The target is Rap1 GTPase-GDP dissociation stimulator 1.

Target sequence: MDNLSDTLKKLKITAADRTEGSLEGCLDCLLQALAQNNAETSEKIQGSGILQLFANLLTPQASCTAKVADIIAEVAKNEFMRIPCVDAGLISPLVQLLNSKDQEVLLQTGRALGNICYDSRKYQDIGDTFTTFKEL

Starting nanobody, numbered sequentially along the chain: QVQLVESGGGLVQAGGSLRLSCAASGSISNFLLIGWYRQAPGKQRELVAAILSRGRIFYADSVKGRFTLSRDNAKNTVYLQMNSLKPEDTAVYYCNVLMRGAYWGQGTQVTVSS

Predicted starting complex, target first:
């Protein structure tokens, strides 16, 4: 079986066990796979069910938070993945991460939110917290 | 590279209004996020309002409906209109532009007296 399927299986185990060393390597593999073929990788990520686990990994204290946000930003480049990212509950933890003092976390969180919230009128009103300025 | 200069802070009575300005030197056309943060004494810095590169604007729940974020691209300036000010809005307000790095202004004090 290909490296991506093995990585996704490891991620589900590693996220459950909170073993940070193995988690970082798996996240790096996902980023490389997204760079190679975003559409195929994004579909496998959705099918694996790990998007919901990412919500739990988006904490200010976790060492992998910036990489998880980076993966979400890359996944959300695919317009068909934006609804799945919202349904996985990723918006709330990402908005909280905008308060981070870590520059890399801020950069990747901003990318992720921008990509998730880019297009859909259905998701532009995320709990009435956000609005487009009228002269856009 | 990019320098941010805030202005418009000051002392105001509860219920009053202030308009904060953040003038940027240098190009910010490729920003990921432009926004305002605030930090009250003894508290963590918190997001107040932000605009993403594609025009989506975020507001903290505590300021929604009272504060309005806007840009004037010709003047390379970002504004925060603050209406119906409350004592809990008292803080140092910081302008932030997120691009390849994070750029911060020096901060401007807003004090709301009861």

All structures here are computed, and each outcome is a prediction drawn from the modelled interface, not a measurement.

## Round 1: L98I

The replacement L98I, in the nanobody's CDR3, ranks worse than the starting design. The binder's Leu98 rests against Leu106 and Leu107 on a target helix, while the isoleucine variant cannot be placed reliably on the target. The two side chains are equally large and nonpolar, so the difficulty may be that branching nearer the backbone fits poorly in this design.

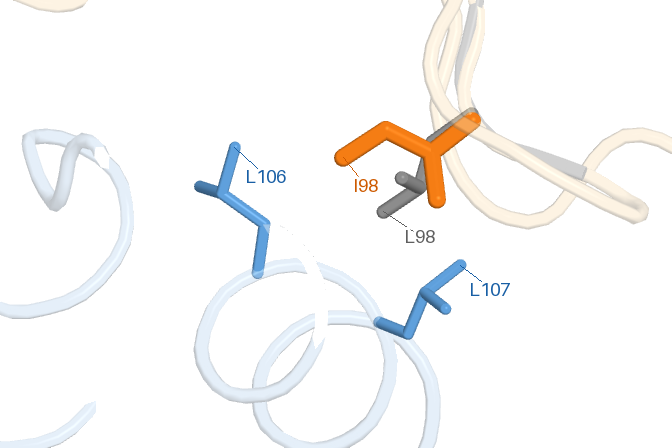
L98I beside target Leu106 and Leu107, with the variant laid onto the earlier pose, the old side chain gray, the new one orange and target residues blue. These views use one predicted model apiece and draw its polar contacts as dashes; the discussion ignores those that don't recur across predictions.

## Round 2: L98V

Predicted affinity falls with L98V. Valine branches as isoleucine does but is a carbon shorter, and it may not reach far enough to cover target Leu106 and Leu107. No dependable binding arrangement emerges to check this against.

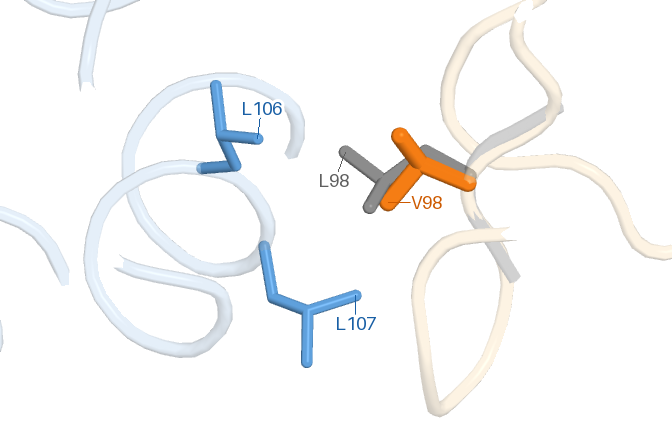
L98V laid onto the earlier pose, near target Leu106 and Leu107.

## Round 3: L98H

L98H also ranks worse, leaving the starting design as the incumbent. Histidine brings a flat, polar ring to a spot where leucine meets the target's Leu106 and Leu107, which have no side-chain partners for its nitrogens. That mismatch is a plausible cause, although the modelled complex is too uncertain to show it.

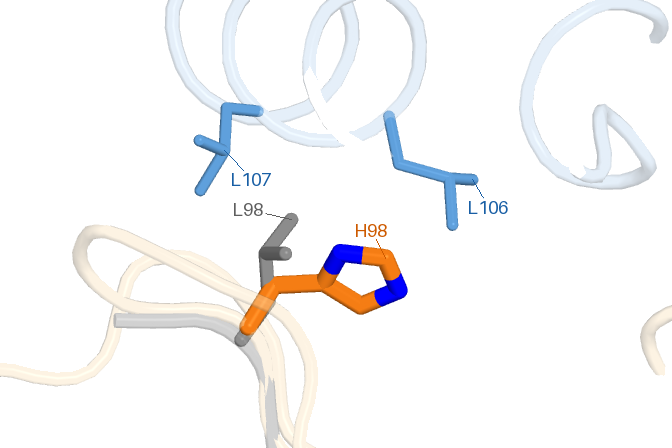
L98H superimposed on the earlier pose, with target Leu106 and Leu107.

## Round 4: L32Y/R56I/A102N

With L32Y/R56I/A102N, predicted affinity rises, and all three replacements are carried forward. In CDR1, Tyr32 keeps leucine's contact with target Arg111 and also reaches Leu107. In CDR2, Ile56 gives up arginine's hydrogen bond to the backbone of target Tyr123, stays against Cys117 and adds Phe130, a natural partner for a hydrocarbon side chain. In CDR3, Asn102 settles against target Gln103, which alanine only grazes.

The binder's Phe58 meanwhile loses touch with target Cys117. Fuller packing across the loops may account for the gain, but no one replacement can be credited.

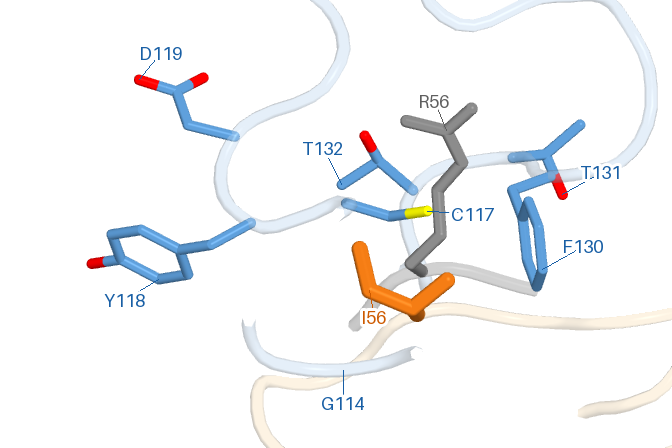
R56I among target residues including Cys117, Tyr118 and Phe130.

## Round 5: L98Y

L98Y ranks far worse than the new incumbent. The binder's Leu98 now lies against target Gln103, Leu106 and Leu107, and with tyrosine there the nanobody finds no well-defined position. A rigid ring tipped with a hydroxyl is probably too bulky for a site so close to the helix.

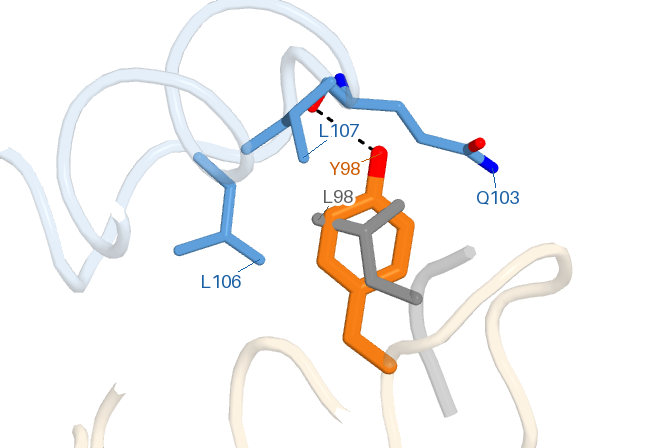
L98Y with target Gln103, Leu106 and Leu107.

## Round 6: L33Y/L52Q/L98F

Predicted affinity falls steeply for L33Y/L52Q/L98F. In the incumbent, Leu33 of CDR1 touches target Leu106, Leu52 of CDR2 touches target Leu113, and Leu98 of CDR3 meets target Gln103, Leu106 and Leu107. The variant has no trustworthy docked structure. Its new rings may crowd the area around Leu106, and glutamine sets a polar amide against a nonpolar surface, but these effects cannot be separated.

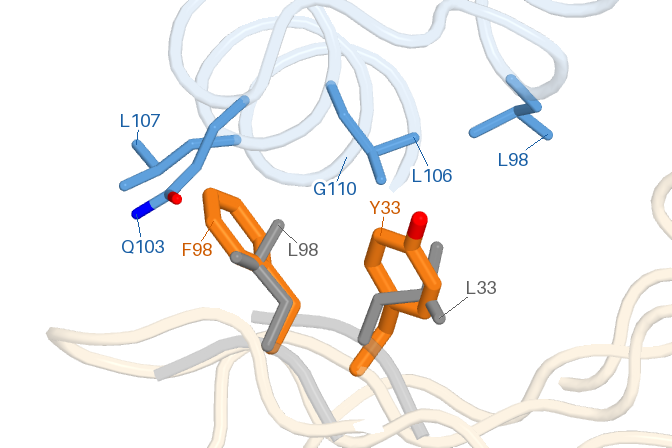
L98F and L33Y laid onto the earlier pose, with target residues including Leu98, Leu106 and Leu107.

## Round 7: F58L

F58L, in CDR2, ranks better and joins the incumbent. Phe58 contacts the target's Val95, Leu98 and Phe130, whereas leucine keeps Val95 and Phe130 and lets go of the target's Leu98. The nanobody also changes its seating, and its Asn102 gains a hydrogen bond to target Gln103. The smaller side chain thus adds no contact of its own. It may help by staying nonpolar while leaving room for the rest of the interface to settle.

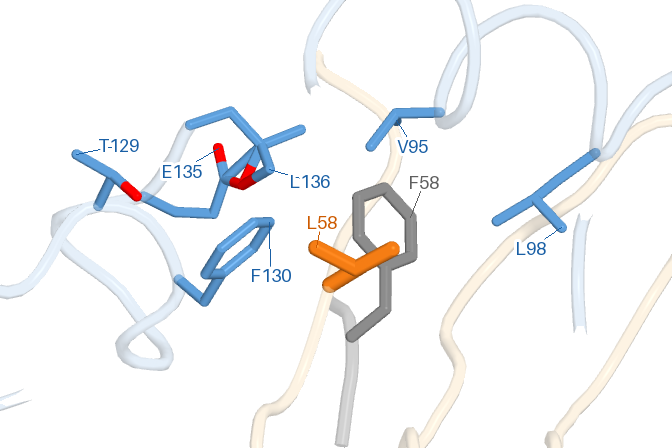
F58L with target residues including Val95, Leu98 and Phe130.

## Round 8: L98R

L98R brings a large fall in predicted affinity. Leucine's contacts with target Leu106 and Leu107 give way to a complex that cannot be modelled with any assurance. Arginine is long and charged, and burying it against these leucines would likely cost its hydration with little in return.

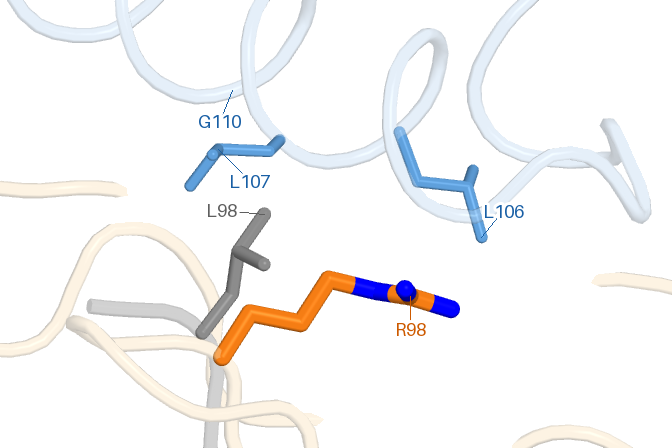
L98R near target Leu106, Leu107 and Gly110.

## Round 9: L98W

The variant carrying L98W ranks far below the incumbent. Tryptophan offers ample nonpolar surface for target Leu106 and Leu107, yet the nanobody's placement again becomes uncertain. Taken with the tyrosine result, this suggests that the space leucine occupies is too tight for a large ring.

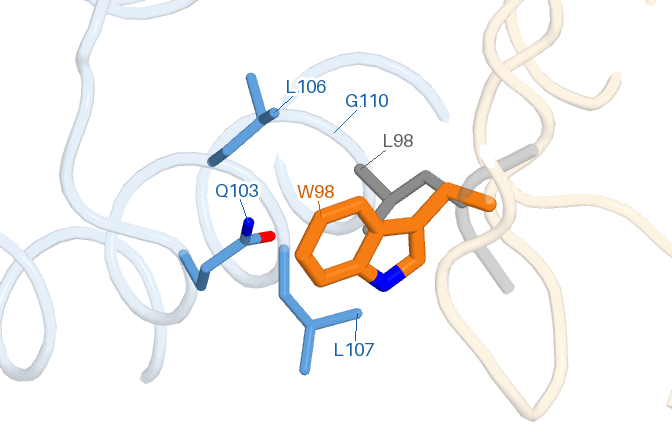
L98W beside target Gln103, Leu106, Leu107 and Gly110.

## Round 10: L98I

L98I, now made in the incumbent that carries L32Y/R56I/F58L/A102N, ranks far better and is kept. Where leucine touches target Leu106 and Leu107, isoleucine touches Leu107 and Gly110, about a turn further along the helix. Glycine has no side chain, so a compact nonpolar group can approach the backbone closely there.

The whole nanobody moves as well. Its Tyr32 leaves target Leu107 and Gly110 and reaches Asn115, its Leu33 gains Gly110, and its Leu52 gains Leu113. The same replacement ranks worse in round 1, so its value depends on the other residues present. The intervening changes probably allow a seating in which isoleucine's shape fits.

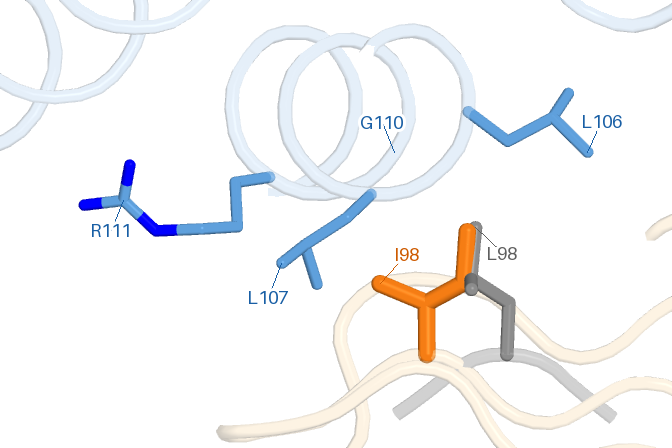
L98I with target Leu106, Leu107, Gly110 and Arg111.

## Round 11: Y32H

Y32H leaves predicted affinity about level, and tyrosine stays. Tyr32 spans target Arg111, Gly114 and Asn115, while the smaller histidine ring retains only Arg111. Elsewhere, framework Trp104 comes to lie against target Gln103. Either that contact compensates, or tyrosine's reach to Gly114 and Asn115 contributes little.

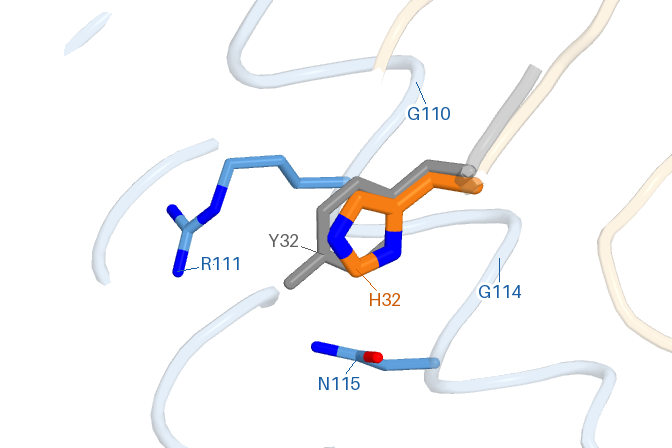
Y32H next to target Gly110, Arg111, Gly114 and Asn115.

## Round 12: Y59I

Y59I, in CDR2, ranks about the same as the incumbent and is not adopted. Tyr59 only brushes target Thr131 and Phe133. Isoleucine makes firmer contact with Thr131, and the binder's Ser62 gains a hydrogen bond to target Glu135. These additions seem to lie at the rim of the interface, where exposure to water could limit their worth.

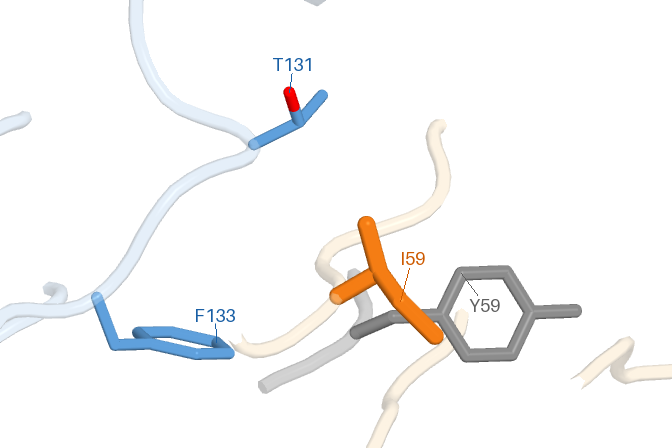
Y59I alongside target Thr131 and Phe133.

## Round 13: Y32L/L33M/N102P

For Y32L/L33M/N102P, predicted affinity falls sharply. Leu32 holds target Arg111 but loses Gly114 and Asn115, and Met33 holds the target's Leu98 but loses Gly110. Pro102 remains against target Leu107 without asparagine's hydrogen bonds to the backbone and side chain of Gln103.

Other binder residues lose contacts too: Ile56 with target Ser120, Leu58 with Phe130, and Trp104 its hydrogen bond to Gln103. Proline restricts the backbone and cannot donate a hydrogen bond, so it may distort CDR3. The fall could equally reflect the combined loosening of several contacts.

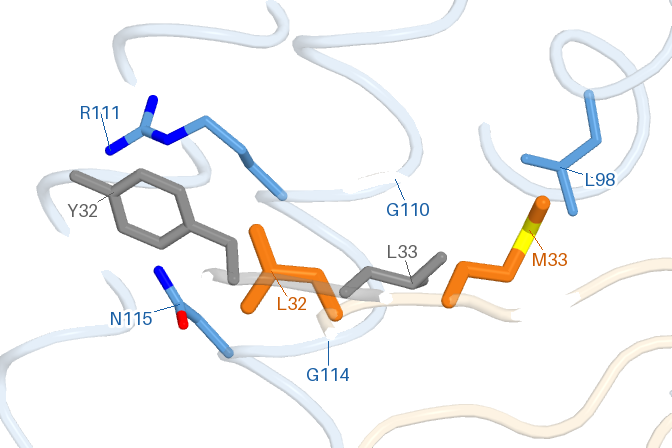
Y32L and L33M facing target Leu98, Gly110, Arg111, Gly114 and Asn115.

## Round 14: L33M/L52I/R54N

The combination L33M/L52I/R54N ranks roughly even with the incumbent, which stands. Met33 again keeps the target's Leu98 and loses Gly110. Ile52 retains only Cys117 from the patch of target Leu113, Cys117 and Phe130 that leucine covers. In CDR2, Asn54 trades arginine's contact with target Tyr118 for Cys117 and Tyr123.

The binder's Ser53 and Trp104 gain contact with target Gly114 and Gln103 respectively, while its Ile56 parts from Cys117 and Ser120. Gains and losses may cancel. Methionine at 33 is tolerated in this company, which makes it unlikely to be the sole cause of the fall in round 13.

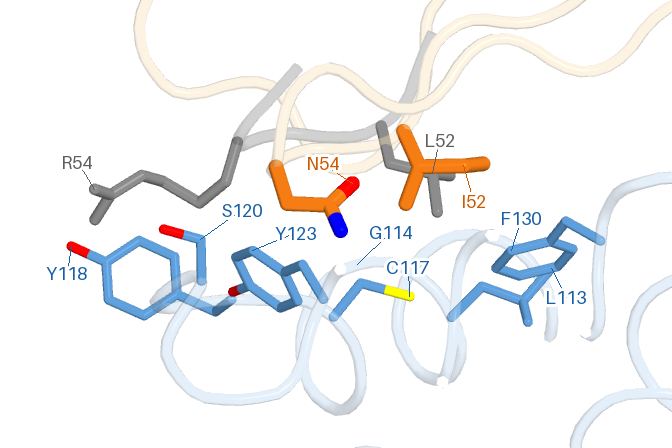
L52I and R54N with target residues including Leu113, Cys117, Tyr118, Tyr123 and Phe130.

## Round 15: N102S

Predicted affinity is essentially unchanged by N102S, and asparagine is retained. Asn102 hydrogen-bonds to target Gln103 and leans on Leu107, whereas the shorter serine only skims Gln103, Leu106 and Leu107. The binder's Ile56 also exchanges target Phe130 for Tyr123. Asparagine's hydrogen bonds therefore appear dispensable, and their loss alone would not explain round 13.

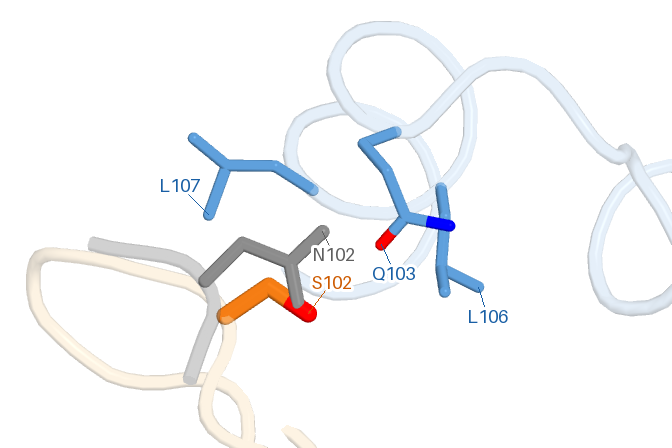
N102S near target Gln103, Leu106 and Leu107.

## Round 16: R54S

R54S makes no clear difference to the ranking and is not carried forward. Serine preserves arginine's contact with target Tyr118 and adds a hydrogen bond to the backbone of Cys117. Since a small neutral residue serves about as well, the position seems to need neither arginine's length nor its charge.

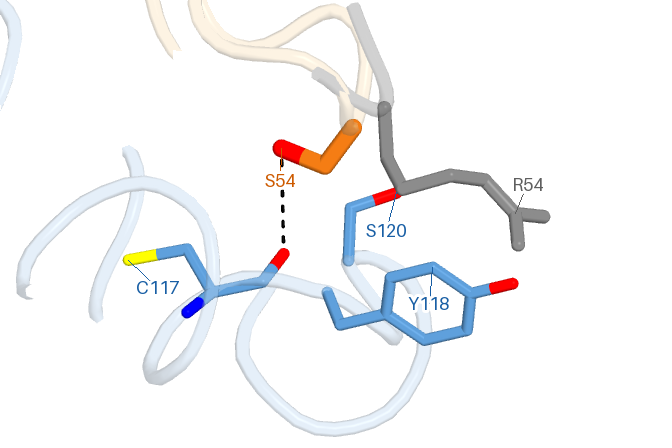
R54S with target Cys117, Tyr118 and Ser120.

## What the target asks of a binder

The best design is the incumbent from round 10, which carries L32Y/R56I/F58L/L98I/A102N. It ranks far better than the start, and its interface is modelled with confidence.

Its sequence: QVQLVESGGGLVQAGGSLRLSCAASGSISNFYLIGWYRQAPGKQRELVAAILSRGIILYADSVKGRFTLSRDNAKNTVYLQMNSLKPEDTAVYYCNVIMRGNYWGQGTQVTVSS

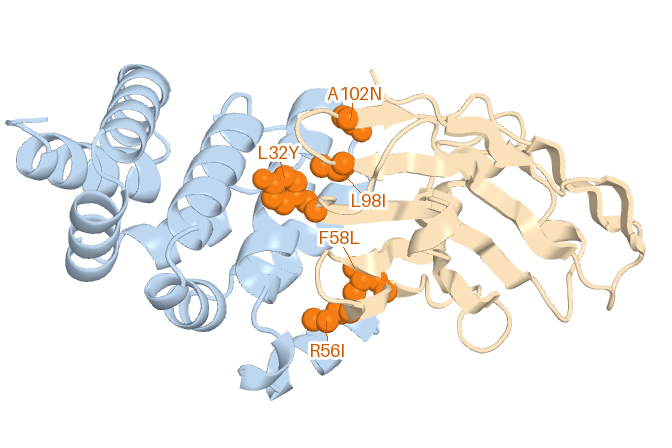
The whole final complex, with the target pale blue, the binder pale orange and the side chains that differ from the start shown as orange spheres.

The predictions favor medium-sized aliphatic side chains against the target's largely helical, nonpolar surface. Binder position 98 is the most sensitive of those explored. Isoleucine against target Leu107 and Gly110 is preferred once the other replacements are present, though leucine ranks better in the starting design. Nearby, the binder's Leu33 covers target Leu98 and Gly110. In CDR2, Leu52, Ile56 and Leu58 gather around target Phe130 and between them reach Leu113, Cys117 and Phe133, with leucine favored over phenylalanine at 58.

Polar contacts complete the modelled interface. The binder's Tyr37, Ser53 and Lys64 hydrogen-bond to the target backbone at Leu98, Gly114 and Thr131 respectively, the backbone of its Leu47 bonds to Asn99, and its Trp104 bonds to Gln103. None of these binder residues is varied, so their importance is untested. Other positions allow a choice: tyrosine or histidine at 32 against target Arg111, arginine or serine at 54 against Tyr118, tyrosine or isoleucine at 59, and asparagine or serine at 102.

The predictions argue against large rings or arginine at binder position 98, and against valine or histidine there in the starting design. The combinations L33Y/L52Q/L98F and Y32L/L33M/N102P are also best avoided, though the blame within each is unresolved. Added hydrogen bonds at the margins bring no clear predicted gain, and the favored designs are those whose nonpolar side chains fit the target well together.